Biochemist: How does a binder cover exposed hydrophobic side chains while satisfying the charged and polar groups around them? That is the problem at this helical site on 5-formyltetrahydrofolate cyclo-ligase from Chitinophagaceae.

The target sequence is: MLKKEARKIYNKKREGISYADKLKWDDLILINFQTIEMPFLQTVFSFYPMEERNEINAFLITDYLHFRNLSLQICYPKMDIKEPNMEAVACKADTVFEANALNILEPLEAEIINPEDIDLVLAPMLVCDVQGNRVGYGKGYYDRYLNRCNPSCIKVGLSYFEPVGKIEDADEFDVALDFCITPQKAYVF

The starting minibinder, 67 residues long, is: MRIYIDIDEDNEFLVYLIQKLFERAGVDPDDWPDFDADDFSPDDLFLLLFFLNRYSGRGLEFEIEED

Modelled complex:
């Protein structure tokens, strides 16, 4: 399957998910996320889920991680529109999020986090393959960012959909996931 | 420490969710109404408590008895 084909199929499938199923599947994703053996996490790079696009509720996972460690630093993406760059910025419970020129919610005025200090990345995606190659939204922001991260950074993809067999046009510069979490199970690569 | 869980009878998903948490922890999934917290590893107990708090007043109630 090519990335373009996967985007067409899985965008349509995600649009068709009922709200009731989404709520149940978000809970199941957290249950399966907990099965990952993890070191102590100090800094997690998450994303702000766009509910109107049926994105996975990543706040459930970060809420759980905070429940376990109140000192956990969570950061979120801030985009550079002039260049296709992304930075991780520190957020607190009182951080205000506003839509940018790309209609992506991002935190106002926040400290930039060094990519090498990130222990875990929650990567938004549509689907992955059985080798951990992920299909995102086609702009390469996450692949470029993940290449700046420490090699020990744990890379977790979240999807409502089971992995496909193979993404045939995976690039050698694409960064593979360590785990993919679905409502059915945690996949290890 | 003992934990008591009461789930609304018609809430099939909450029963399924709690039983899945027990099953994954290696605890008999039919024990959920009344069980010893020490039956769970610390990590599995944290996840269970997270979901109990999430659904408290929204289809289930729970009580913790220390002794």

Structural biologist: All structures and binding outcomes here are computed, not measured. The binder's second helix lies across the target's L30, I31, L60, Y64 and F67, a patch bordered by D27, Q34 and R68. Its first helix reaches the target's K24, L28 and I31. Each trial modifies the working design, meaning the best so far, and is compared with it.

Biochemist: What happens with F51R and R54K together in the second helix?

Structural biologist: The pair comes out far behind in the prediction. Binder F51 originally rests against target D27, L30 and I31, while binder R54 forms a salt bridge with D27 and touches target L60. The variant has no reliable placement, so its contacts are unknown. Burying a charge among hydrophobic groups is a plausible cost, but I cannot separate the replacements.

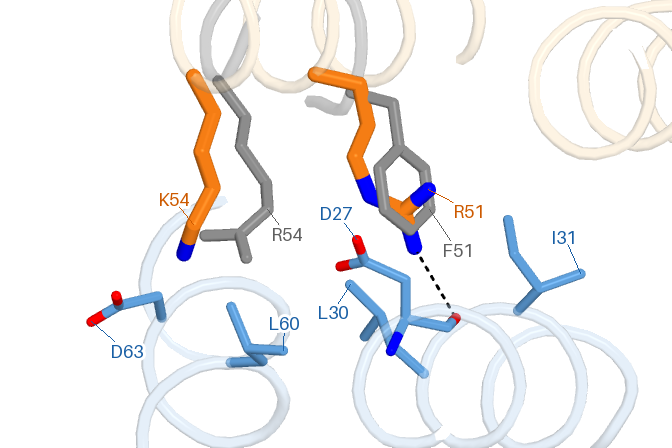
F51R and R54K are shown with old side chains in gray, new ones in orange, and target D27, L30, I31, L60 and D63 in blue. Each close-up shows one of several predicted models, with close polar atoms joined by dashes; a bond that most other predictions lack is treated as absent in the text.

Biochemist: And F51M on its own?

Structural biologist: Predicted binding is essentially unchanged. Methionine keeps the contact with target D27 but loses those with L30 and I31. A long, flexible, nonpolar chain may fill enough of the ring's space to be tolerated. The working design keeps F51.

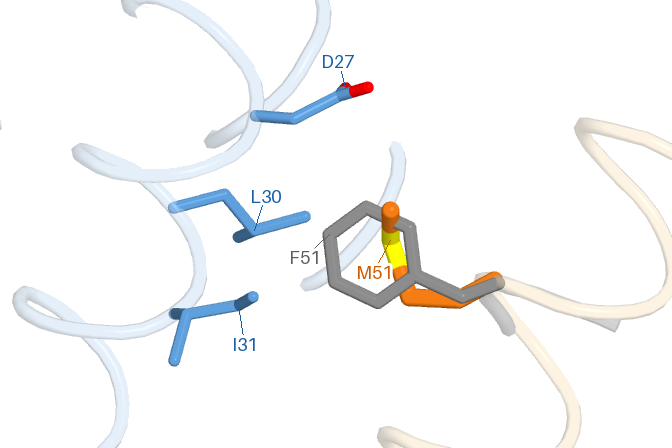
F51M is shown with target D27, L30 and I31.

Biochemist: What about F51V?

Structural biologist: Predicted affinity is much lower. Valine holds none of the ring's contacts steadily, although binder F13 picks up target L28. Since methionine is tolerated, I infer that reach matters as well as hydrophobicity. Valine is short, and its beta branching also suits helices poorly.

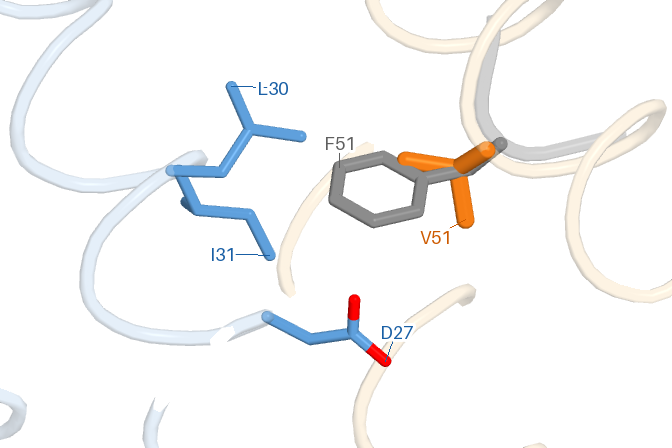
F51V appears beside target D27, L30 and I31.

Biochemist: Earlier in that helix, how does D43E fare?

Structural biologist: It is far inferior by the score. The aspartate forms a salt bridge with target R68, whereas glutamate only grazes target Q34, Y64 and R68. The charge is the same, which suggests that the extra methylene puts the carboxylate out of position.

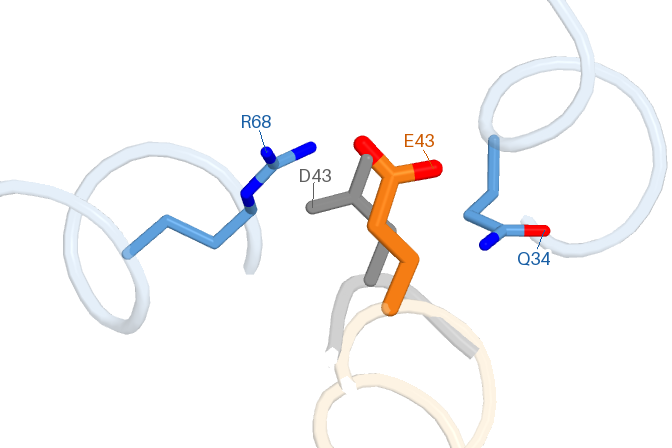
D43E is shown with target Q34 and R68.

Biochemist: What does F51N do?

Structural biologist: It is predicted to diminish binding greatly. Asparagine trades the ring's packing for a hydrogen bond to target Q34. Binder F13 and L17 gain contact with target L28, but L17 leaves target I31, binder K20 leaves L28, and binder D43 loses its bridge to target R68. A small polar group here seems to unsettle the wider interface.

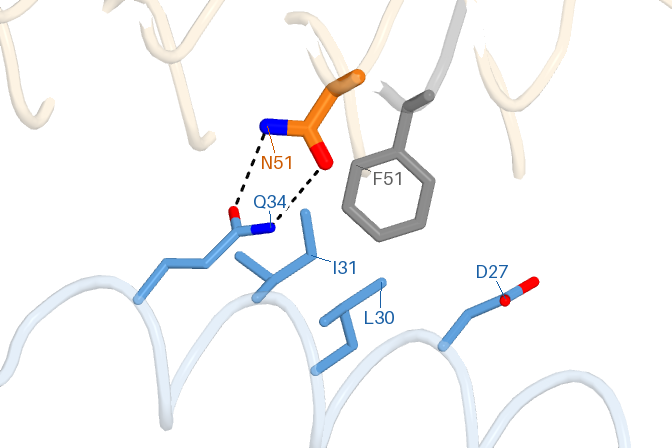
F51N appears with target D27, L30, I31 and Q34.

Biochemist: How about Y16E, in the first helix?

Structural biologist: That comes out ahead in the prediction and enters the working design. The tyrosine only brushes target L28, the glutamate has no lasting partner, and binder L17 loses contact with target I31. These contacts do not explain the gain.

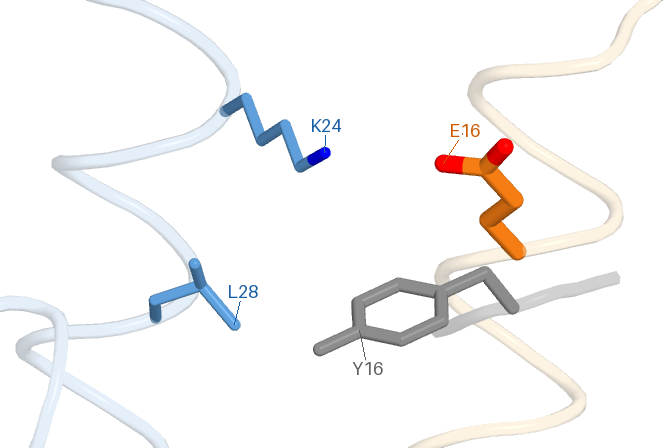
Y16E is shown with target K24 and L28.

Biochemist: What comes of combining D43Q and L47N in the second helix?

Structural biologist: Predicted binding is sharply reduced. In the working design, binder D43 bridges to target R68 and makes a backbone hydrogen bond with target Q34, while binder L47 nestles among target L30, I31, Q34 and Y64. The variant cannot be positioned with confidence. Losing either the charge or the central hydrophobic side chain could be responsible, and both original residues stay.

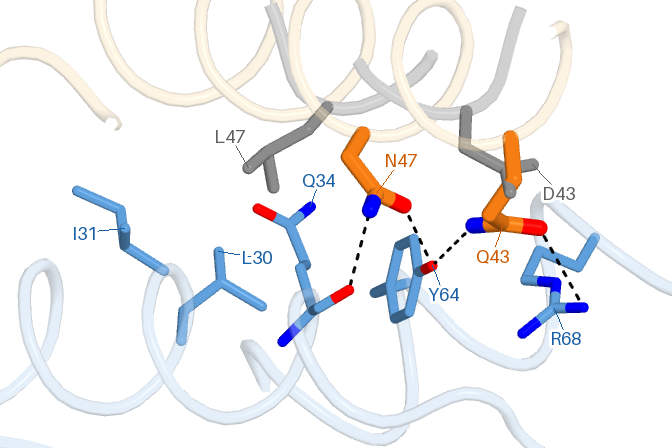
D43Q and L47N appear with target L30, I31, Q34, Y64 and R68.

Biochemist: And R24K with F46D, one in each helix?

Structural biologist: Predicted affinity is higher, and both are carried forward. At binder position 24, lysine keeps the contact with target I31 and hydrogen bonds to target Q34, where the arginine in the preceding design bonds to N32. Binder F46 lies against target F67 and R68, and the aspartate stays against R68 while adding a salt bridge to it. That charge pairing may help, though this trial isolates neither replacement.

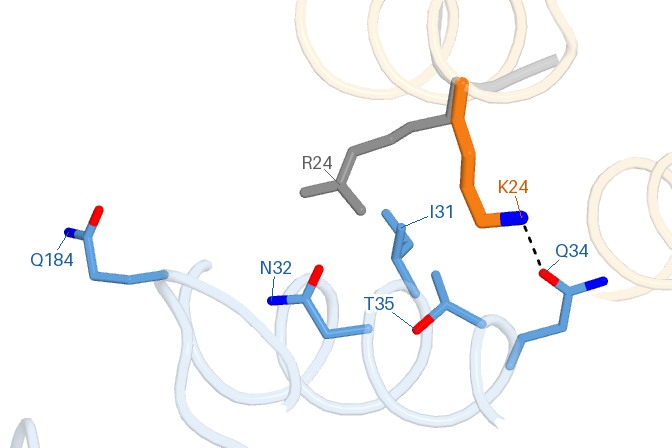
The binder's R24K is shown with target I31, N32, Q34, T35 and Q184.

Biochemist: What is the effect of D46R?

Structural biologist: It comes out behind in the prediction, so D46 remains. The salt bridge gives way to a positive charge close to target R68, and repulsion is the likely cost. A new bridge between binder E16 and target K24 apparently does not compensate.

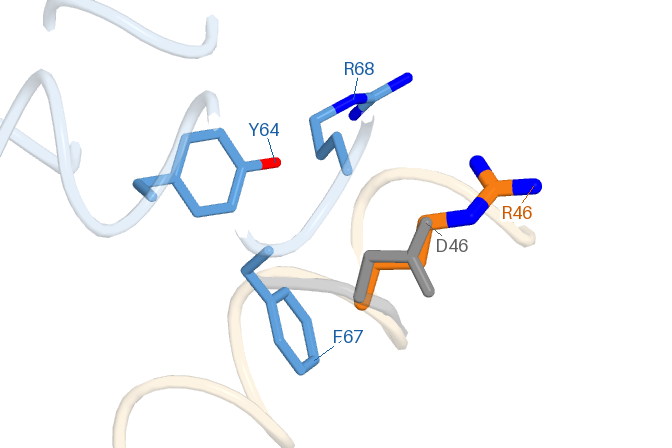
D46R appears with target Y64, F67 and R68.

Biochemist: In the first helix, what does F13Y do?

Structural biologist: It is predicted to boost binding and joins the working design. The ring still rests on target K24, and tyrosine adds a hydrogen bond to target D27. The hydroxyl probably helps by giving that carboxylate another donor without sacrificing packing.

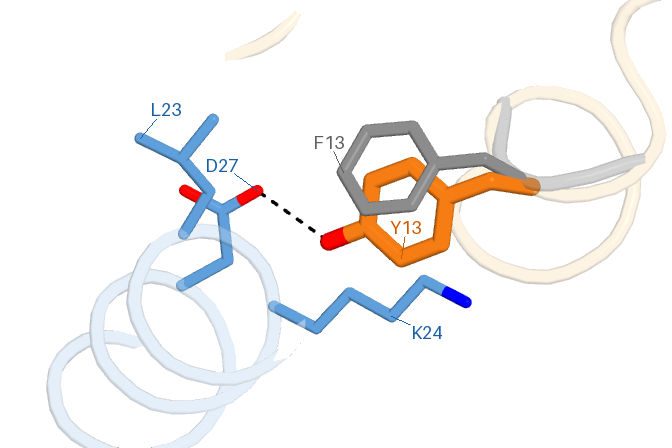
F13Y is shown with target L23, K24 and D27.

Biochemist: What about S56K, in the loop after the second helix?

Structural biologist: The two designs are about level by the score, and S56 stays. Neither serine nor lysine makes steady contact with the target, which probably explains the indifference.

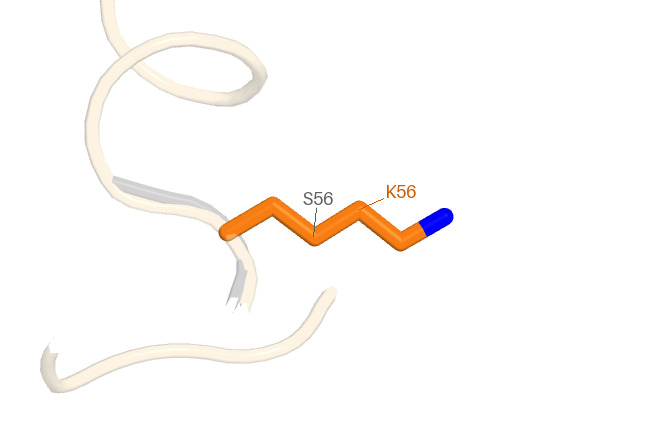
S56K is shown with no target residue near enough to be drawn.

Biochemist: How do F50M and N53V fare together in the second helix?

Structural biologist: Predicted binding is reduced. Binder F50 spans target L30, L60, D63, Y64 and F67, whereas methionine retains only D63 and Y64. Binder N53 skims target F67, and valine finds no stable contact. I suspect the lost ring coverage, but cannot exclude a cost from the valine.

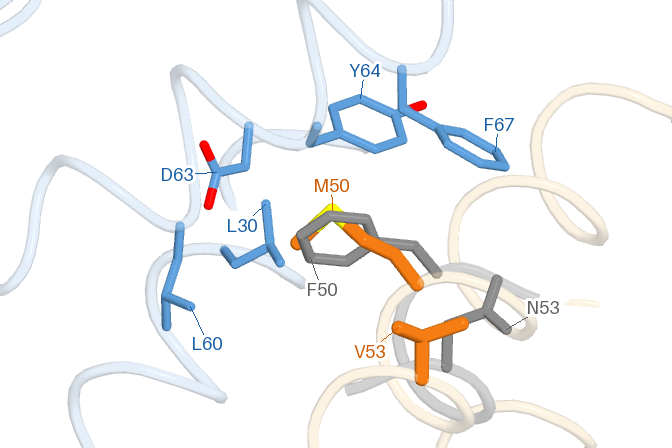
F50M and N53V appear with target L30, L60, D63, Y64 and F67.

Biochemist: And F50W alone?

Structural biologist: Tryptophan is inferior by the score. It still meets target L30, L60, Y64 and F67, but loses D63. With so much packing retained, the contacts explain little, though the bulkier ring may fit this surface less comfortably.

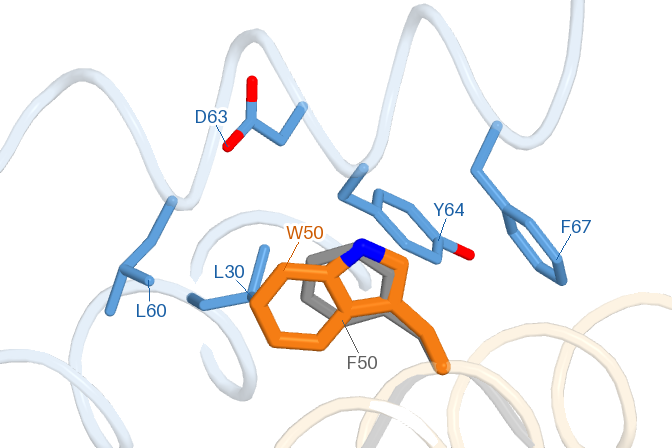
F50W is shown with target L30, L60, D63, Y64 and F67.

Biochemist: What happens with D43N and F50N?

Structural biologist: Predicted affinity is far lower, and neither is kept. No dependable bound arrangement emerges. The pair removes both the charge facing target R68 and the ring covering the patch around target Y64. Either loss could matter, as a small neutral amide is a poor substitute in both roles.

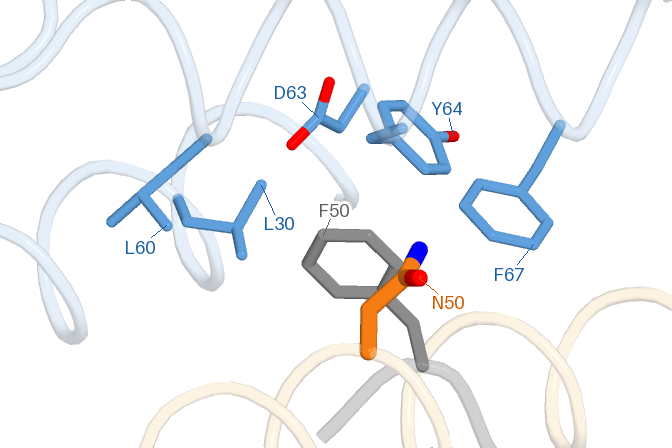
F50N appears with target L30, L60, D63, Y64 and F67.

Biochemist: How does K20R, in the first helix, compare?

Structural biologist: Predicted binding is about the same, so K20 is retained. Both side chains lean on target L28, presumably through the hydrocarbon stretch that lysine and arginine share.

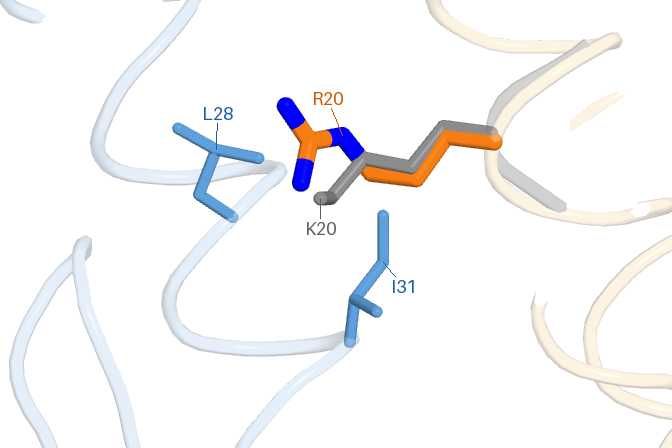
K20R is shown with target L28 and I31.

Biochemist: Which design is best overall?

Structural biologist: The one carrying F13Y, Y16E, R24K and F46D. It comes out far ahead of the start in the prediction, with a confidently modelled interface.

Its sequence is: MRIYIDIDEDNEYLVELIQKLFEKAGVDPDDWPDFDADDFSPDDLDLLLFFLNRYSGRGLEFEIEED

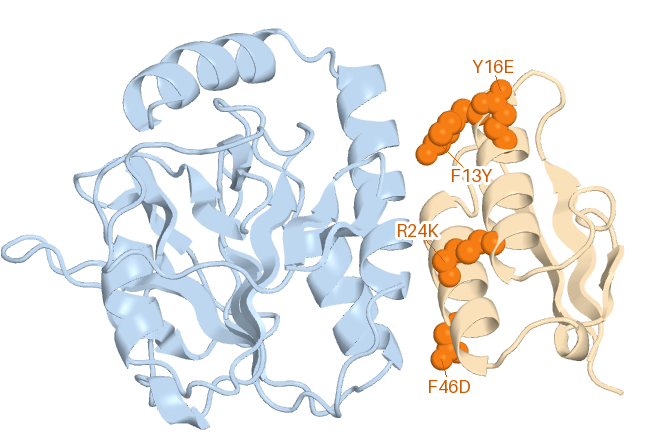
The whole final complex is shown with the target in pale blue, the binder in pale orange, and side chains that differ from the start as orange spheres.

Biochemist: So what does this target want from a binder?

Structural biologist: The predictions favor a hydrophobic center on the binder's second helix, with L47, F50 and F51 covering the surface around target L30, I31 and Y64. Phenylalanine fares best among the residues tried at binder position 50, while 51 appears to need a long nonpolar side chain, either phenylalanine or methionine. The case for L47 rests mainly on its contacts, since it is never replaced alone.

Around that center, they favor matched polar partners. Binder D43 and D46 pair with target R68. Binder R54 bridges to target D27, which also accepts hydrogen bonds from binder Y13 and Y55. Binder K24 and D44 hydrogen bond to target Q34, while binder K20 and L21 cover target L28 and I31, respectively. Glutamate is preferred to tyrosine at binder position 16, for unclear reasons.

On the binder, the predictions argue against short or polar side chains in the center, a larger ring at 50, a positive charge at 46, and lengthening the aspartate at 43, even when its charge is preserved.